Changes to a minibinder against a DUF2889 domain-containing protein

The target is a DUF2889 domain-containing protein from a Syntrophomonadaceae bacterium.

Target sequence: MELYARHKALTVTLSGQEEMTAVSSLNDGIHIVEVTLVCRASTAEIISAQAKMIKYPWNLCEVAAKQITLIEGLKIGPGIRSEIERRIGKKKGCTHVVDLAIEAVRGIIQGQYRLRYLPTTREERINLVQSDMEGTCFSYSNPHLNLEATGDWAEGALLPEQYEELKRIMARN

Starting binder sequence: GNFPFFNEDSVDYMRNILDDYKESGDAKGFKKAYKEVIEEQADLFEIPEDYVWKSILDILKDLDEDLYEEVKEVLEQ

A model of the two together, with the target as the first chain:
């Protein structure tokens, strides 16, 4: 007998000139909640914040979710977690919406790393990722243990034409 | 390492924490506030706190050497 299941998802897309959209969602059977943050990478600013409650246990949950717009204008950097909690946390909002907003911020940070890796070859990418993540986990702390890349995460370096297209897309707005 | 979004605005945030210390004289309060930044950034970047500690000091030194020296001095008290 299954007593509880929780499914969380996070997707980050390049959505405009130096803009990333992070969509963070929760489905645990009682809550189906989606938070969308749009961040301008050049200023680190959250320019849009929305929460969508598809399923929730109490009528006031949806009212609490609307508070998320209060985090618009915040910049990703030191203090951002405290500011999110101050504006929409505890008595002011929904704990799940706060958790999903912070997860979306984590996603935007990952998106920034992905933009850094896009214009690299496989070998450059492996070296760059190792340099960026040195000491952060077992694998990155123990390369002497015959560390080898698996799967296809290191593949797919941009062709010069694709890189120029990406630059043009980021400059268009 | 690479530490996205830690820029001039981040330096201003750290300067505000230091200014609070200069006004209060509370070195323990400063160390606590600094540690909270480390914990936050480690959580957001999903990396160990020790790595964040060193990275932030290196970034401060590059962006505002005077602030770096003041922060380092208070941390060593």
């Amino acid at each position: 007998m299954e007593l509880y299941a929780r499914h969380k998802a996070l997707t980050v897309t390049l959505s405009g000139q130096e803009e990333m959209t992070a969509v963070s969602s929760l489905n645990d059977g009682i809550h189906i909640v989606e938070v969308t943050l749009v961040c301008r990478a050049s200023t680190a600013e959250i320019i849009s914040a929305q929460a969508k409650m598809i399923k929730y246990p109490w009528n006031l949950c949806e009212v609490a979710a609307k508070q998320i717009t209060l985090i618009e204008g915040l910049k990703i950097g030191p203090g951002i977690r405290s500011e999110i909690e101050r504006r929409i946390g505890k008595k002011k909002g929904c704990t799940h919406v706060v958790d999903l907003a912070i997860e979306a911020v984590r996603g935007i940070i990952q998106g920034q790393y992905r933009l850094r890796y896009l214009p690299t070859t496989r070998e450059e990418r492996i070296n760059l990722v190792q340099s960026d993540m040195e000491g952060t986990c077992f694998s990155y702390s123990n390369p002497h243990l015959n560390l080898e890349a698996t799967g296809d995460w290191a593949e797919g370096a941009l062709l010069p034409e694709q890189y120029e297209e990406l630059k043009r897309i980021m400059a268009r707005n | 390492g690479n530490f996205p979004f830690f820029n001039e605005d981040s330096v201003d945030y750290m300067r505000n924490i230091l200014d609070d210390y200069k006004e209060s004289g509370d070195a323990k309060g400063f160390k606590k506030a600094y540690k909270e930044v480390i914990e936050e950034q480690a959580d957001l970047f999903e990396i160990p706190e020790d790595y964040v500690w060193k990275s932030i000091l290196d970034i401060l030194k590059d962006l505002d050497e005077d602030l770096y020296e003041e922060v380092k001095e208070v941390l060593e008290q």

All structures and binding effects described here were computed, not measured.

The first mutant was Q41R, in the binder's second helix, where Gln41 only grazed the target's Gly77 and Pro78. Predicted affinity decreased. Arg41 merely brushed Pro78, and the binder's N-terminal loop rearranged against target Tyr113, but the contacts offered no clear cause.

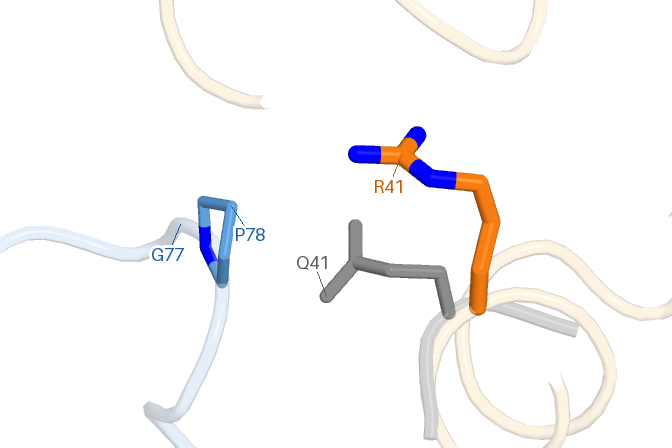
Q41R near target Gly77 and Pro78, with the old side chain gray, the new one orange and target residues blue. Throughout, dashed lines are the polar contacts of just the one model drawn; the description keeps to bonds found in a majority of the models.

F45M/P48D changed Phe45, which rested on target Ile109 and Tyr113 from the second helix, and Pro48, a loop residue against target Thr136. The calculation disfavored the pair. Met45 no longer reached Ile109 and Asp48 hardly met Thr136, so thinner packing at either site may have been responsible.

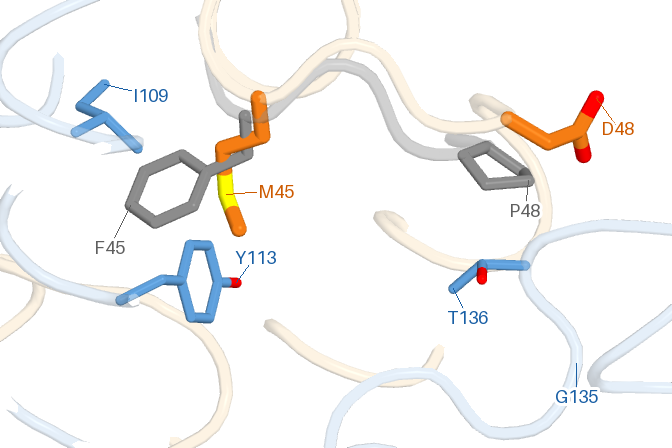
F45M/P48D with target Ile109, Tyr113, Gly135 and Thr136.

I59L altered a third-helix residue with no lasting target contact. Predicted affinity increased, making this the running best. Leu59 also stayed off the target, while binder Phe3 picked up target Tyr113 and binder Pro4 moved onto target Arg116 and Asp132. The benefit was presumably indirect, perhaps through the binder's own packing.

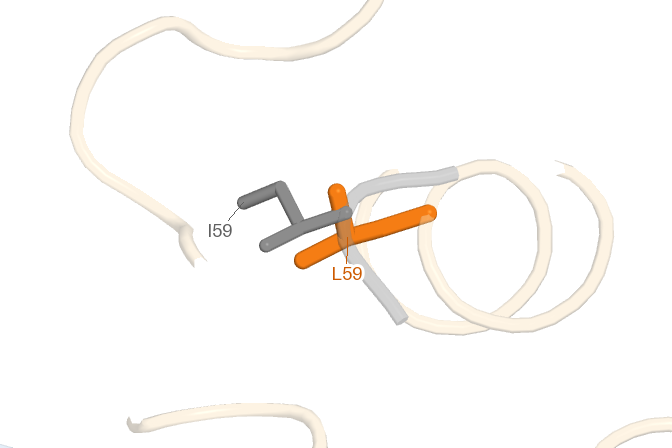
I59L, with no target residue close enough to draw.

With Leu59 in place, E40Y/Q41E changed two second-helix neighbors. Glu40 had hydrogen-bonded to the backbone of target Gly79, Ile80 and Arg81, and Gln41 lay against target Pro78. The mutant was strongly disfavored by the calculation and could not be placed reliably on the target. A carboxylate suits a run of backbone NH groups, and tyrosine probably could not stand in, though Glu41 may have contributed.

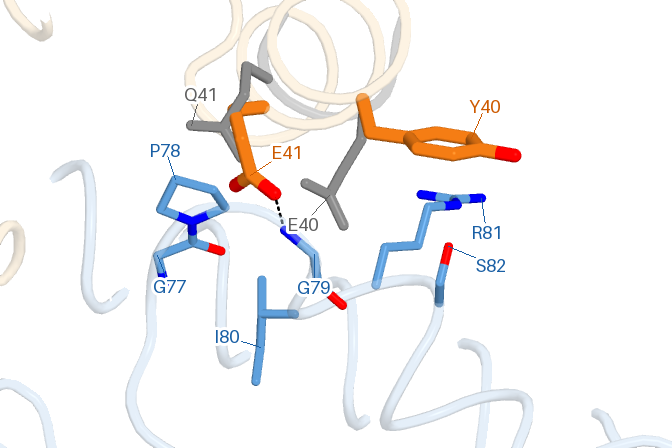
E40Y/Q41E beside target residues Gly77 through Ser82.

Y13F/L44M/E46D/P48L spanned the interface. Tyr13, in the first helix, covered target Pro78 and Gly79, and Leu44, in the second, met target Val105 and Ile109. In the following loop, Glu46 skimmed target Arg106 and Gln110, and Pro48 touched target Thr136. Predicted affinity fell sharply. Phe13 lost Gly79, yet Met44 added Arg106, Asp46 hydrogen-bonded to Gln110 and Leu48 formed a backbone hydrogen bond with Thr136. These contacts did not explain the drop.

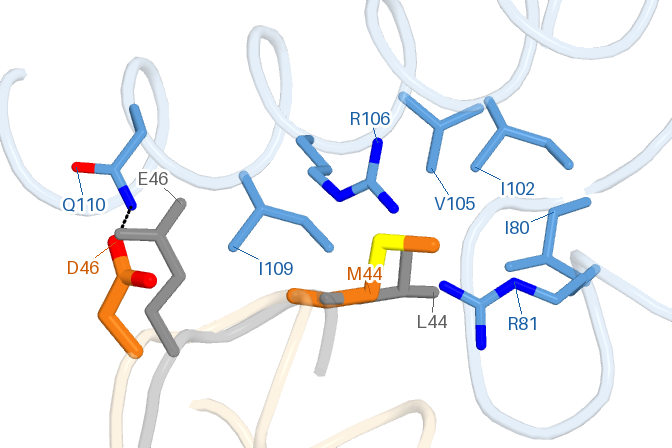
L44M and E46D with target residues including Val105, Arg106, Ile109 and Gln110.

E40D/L59G changed Glu40, with its hydrogen bonds to the target backbone, and Leu59, away from the interface. The calculation heavily disfavored it. Asp40 formed a salt bridge with target Arg81 but lost the backbone bonds, probably being too short to reach. Glycine may also have destabilized the third helix.

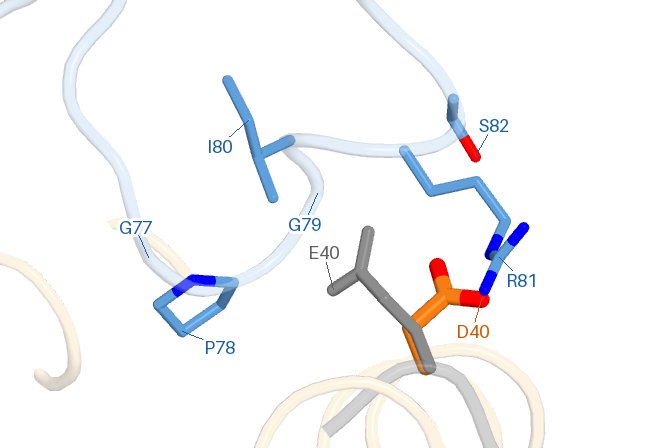
E40D beside target residues Gly77 through Ser82.

In S10D/Q41Y, first-helix Ser10 had lightly touched target Pro78, and Gln41 had rested on it. Predicted affinity went down. Both replacements kept similar contacts, but binder Tyr13 slipped off target Gly79 and binder Val37 off Pro78, suggesting a poorer fit around this target loop.

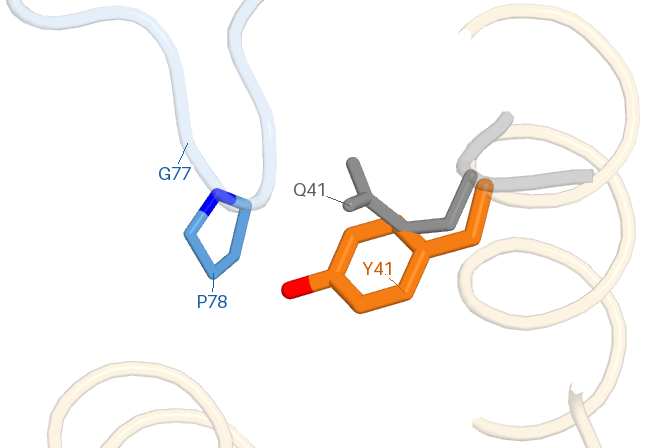
Q41Y beside target Gly77 and Pro78.

F5E changed an N-terminal loop residue that lay against target Gln112, Tyr113 and Arg116. A large decrease in predicted affinity followed. Glu5 held no lasting contact, even with Arg116 available as a charge partner. This patch apparently needed a broad nonpolar surface more than an opposite charge.

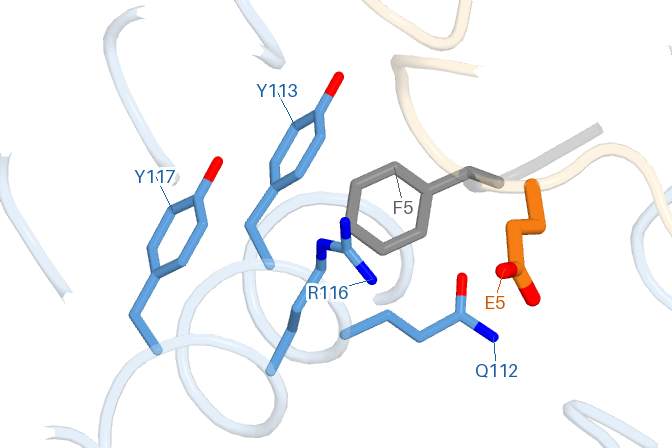
F5E with target Gln112, Tyr113, Arg116 and Tyr117.

N2R/V37L/Q41R/F45I involved Asn2, by then off the target, Val37 and Gln41, both on target Pro78, and Phe45, on target Ile109 and Tyr113. The combination was disfavored by the calculation. Arg2 remained free, Leu37 kept Pro78, and Arg41 hydrogen-bonded to the backbone of target Gly77. Ile45 kept both packing partners but lost a backbone hydrogen bond to Tyr113, one possible cause among the four changes.

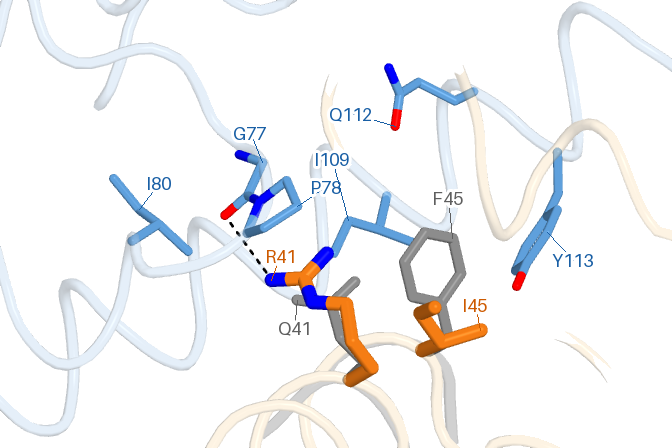
F45I and Q41R with target residues including Gly77, Pro78, Ile109 and Tyr113.

E40R/D43E changed two second-helix acids: Glu40, bonded to the target backbone, and Asp43, salt-bridged to target Arg81 and Arg106. Predicted affinity dropped steeply, and no dependable binding arrangement emerged. Arginine at 40 would remove a hydrogen-bond acceptor and put positive charge near Arg81, a likelier problem than the longer acid at 43.

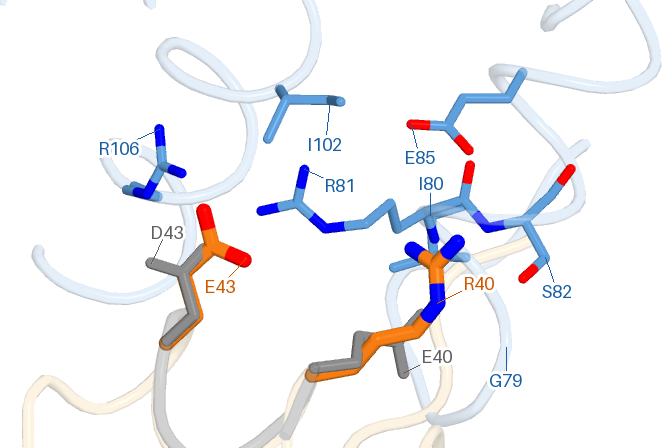
E40R/D43E overlaid on the earlier pose, with target residues including Gly79, Arg81 and Arg106.

F3Y/D9S/L44R/F45M replaced four contacting residues. Phe3 met target Tyr113, first-helix Asp9 paired with target Lys75, Leu44 sat on target Val105 and Ile109, and Phe45 on Ile109 and Tyr113. The calculation strongly disfavored the set and left its placement uncertain. Arg44 would bring charge into a hydrophobic patch and Ser9 would forfeit a salt bridge, but neither was tested alone.

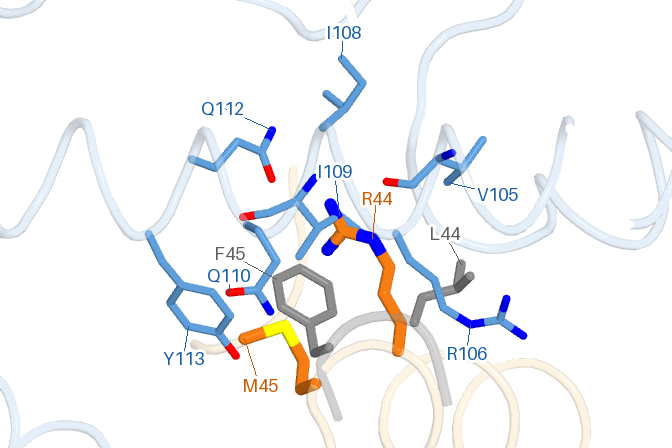
L44R and F45M overlaid on the earlier pose, with target residues including Val105, Ile109 and Tyr113.

Q41R/Y51F changed Gln41, on target Pro78, and third-helix Tyr51, which touched target Thr136 and hydrogen-bonded to the backbone of target Asp132. The calculation favored this mutant, and it became the running best. Arg41 lay along target Gly77 and Pro78 and bonded to the Gly77 backbone. Phe51 gave up its hydrogen bond but kept Thr136, which binder Ile47 now also touched. Since Q41R alone had been disfavored in the starting design, its value may have depended on Phe51 or Leu59, or Phe51 may have supplied the gain.

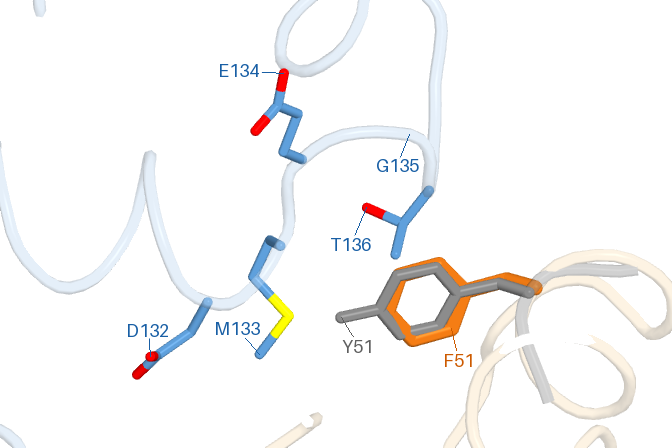
Y51F beside target residues Asp132 through Thr136.

On that background, L18Y changed a first-helix residue that did not engage the target. Predicted affinity was essentially unchanged, and Leu18 was kept. Tyr18 made no lasting contact either, consistent with a tolerant position outside the interface.

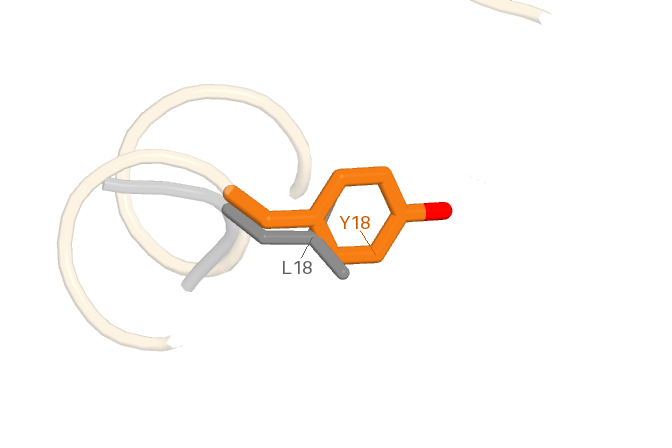
L18Y, with no target residue within drawing range.

A27V/K35Q/F51Y/D58E combined three noncontacting positions in the second and third helices with Phe51, which touched target Thr136. Predicted affinity decreased. Tyr51 restored the hydrogen bond to target Asp132, while binder Pro4 left target Arg116 and Asp132, and binder Phe5 left target Tyr113 for other partners. The restored bond was evidently not enough, though the loss could not be assigned to tyrosine.

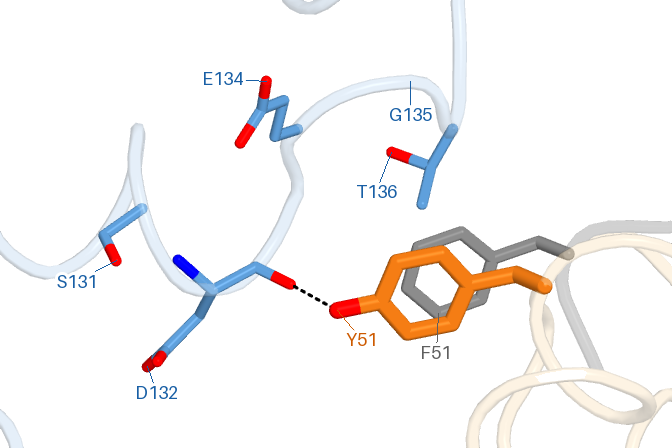
F51Y with target Ser131, Asp132, Glu134, Gly135 and Thr136.

N2R/K35D/V37F/L63K changed second-helix Val37, on target Pro78, along with Asn2, Lys35 and third-helix Leu63, all off the target. Predicted affinity rose, and all four were carried into the running best. Only Phe37 touched the target, still at Pro78. Binder Asp9 also reached Pro78, and target Arg81 gained a salt bridge from binder Glu39 and packing from binder Leu44. An aromatic ring suits proline, and Asp35 may have complemented this basic region from a distance, but no change was isolated.

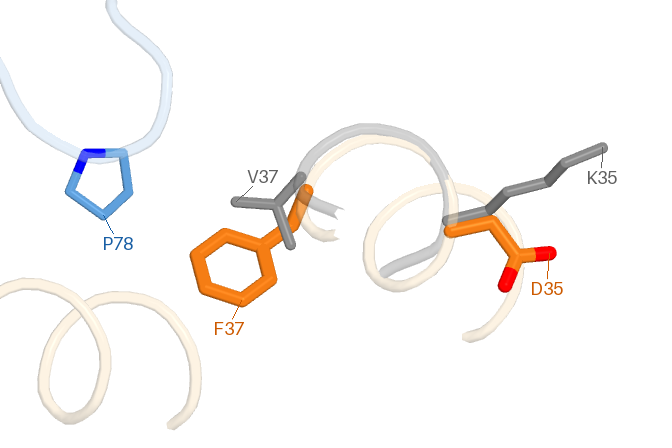
V37F and K35D with target Pro78.

R41K/F45L changed Arg41, which bonded to target Gly77 and touched Pro78, and Phe45, on target Ile109 and Tyr113. The calculation disfavored it by a wide margin. Lys41 lost steady contact, Leu45 kept only Ile109, and binder Phe5 came off target Arg116 and Tyr117. Keeping charge and hydrophobicity was apparently insufficient without the flat guanidinium and aromatic groups.

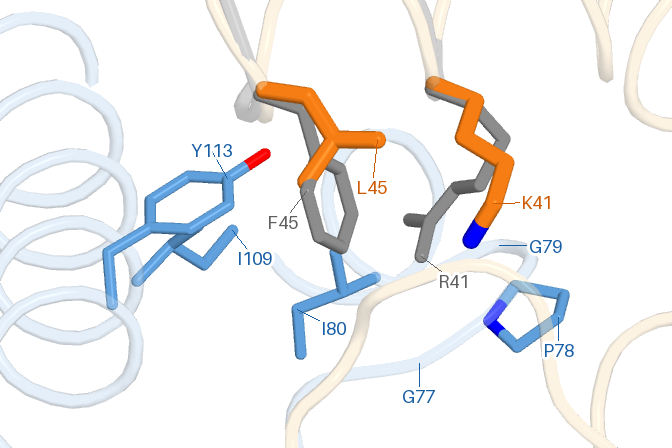
R41K/F45L with target residues including Gly77, Pro78, Ile109 and Tyr113.

E40G/F45Y changed Glu40, bonded to the target backbone from Gly79 to Arg81, and Phe45, on target Ile109 and Tyr113. Predicted affinity declined. Tyr45 preserved phenylalanine's contacts, whereas Gly40 lost the hydrogen bonds and only brushed Arg81, making it the likelier cause. The penalty was milder than in the other position 40 mutants, whose second changes may therefore have mattered.

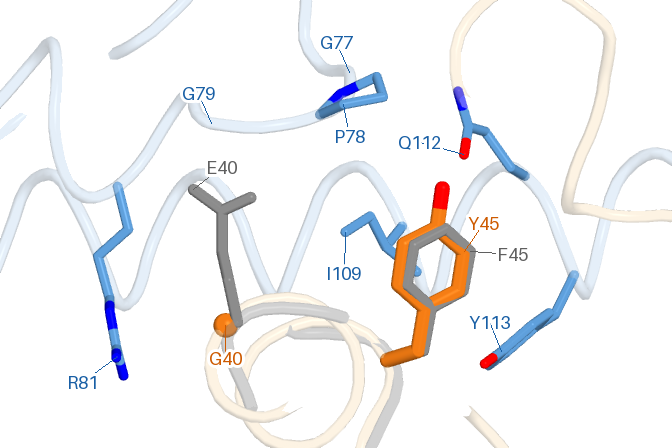
E40G/F45Y with target residues including Gly79, Arg81, Ile109 and Tyr113.

P4Y/S10I changed Pro4, a loop residue against target Arg116 and Asp132, and Ser10, which grazed target Pro78. The result was a large decrease in predicted affinity. The binder shifted: Tyr4 landed on target Gly77 and Pro78, Ile10 had no lasting contact, and binder Phe3 and Phe5 both left target Tyr113. Proline's rigidity may have been holding those two rings in place.

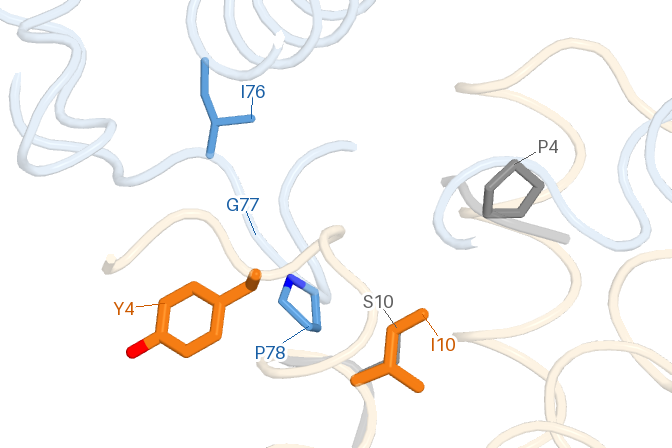
P4Y/S10I with the old binder overlaid on the new pose, beside target Ile76, Gly77 and Pro78.

The best design overall carried N2R/K35D/V37F/Q41R/Y51F/I59L/L63K. It had a confidently modelled interface and was strongly favored over the start by the calculation.

Final binder sequence: GRFPFFNEDSVDYMRNILDDYKESGDAKGFKKAYDEFIEERADLFEIPEDFVWKSILDLLKDKDEDLYEEVKEVLEQ

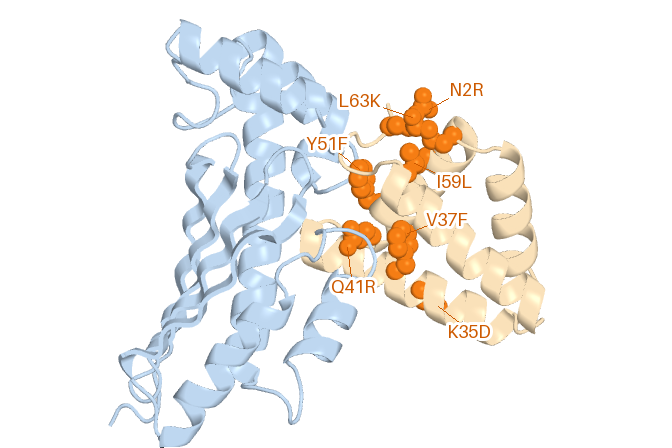
The final complex, with the target pale blue, the binder pale orange and side chains that differ from the start as orange spheres.

Against this target, the predictions favor acids around Arg81: binder Glu40 to reach the Gly79 to Arg81 backbone, and Glu39 and Asp43 for salt bridges, with Asp43 also engaging target Arg106. Binder Asp9 pairs with target Lys75. They also favor covering target Pro78 with binder Tyr13, Phe37 and Arg41, although arginine there succeeded only alongside other changes.

The other preferences are mostly nonpolar: binder Leu44 on target Val105, Phe45 on target Ile109 and Tyr113, the Phe3, Pro4 and Phe5 loop around target Tyr113 and Arg116, and Ile47, Pro48 and Phe51 on target Thr136. Leucine is preferred to isoleucine at binder position 59, outside the interface. The clearest thing to avoid is an acid in place of Phe5. On evidence from combined changes, the predictions also argue against replacing Glu40 or Pro4, putting charge at 44, or losing the aromatic ring at 45.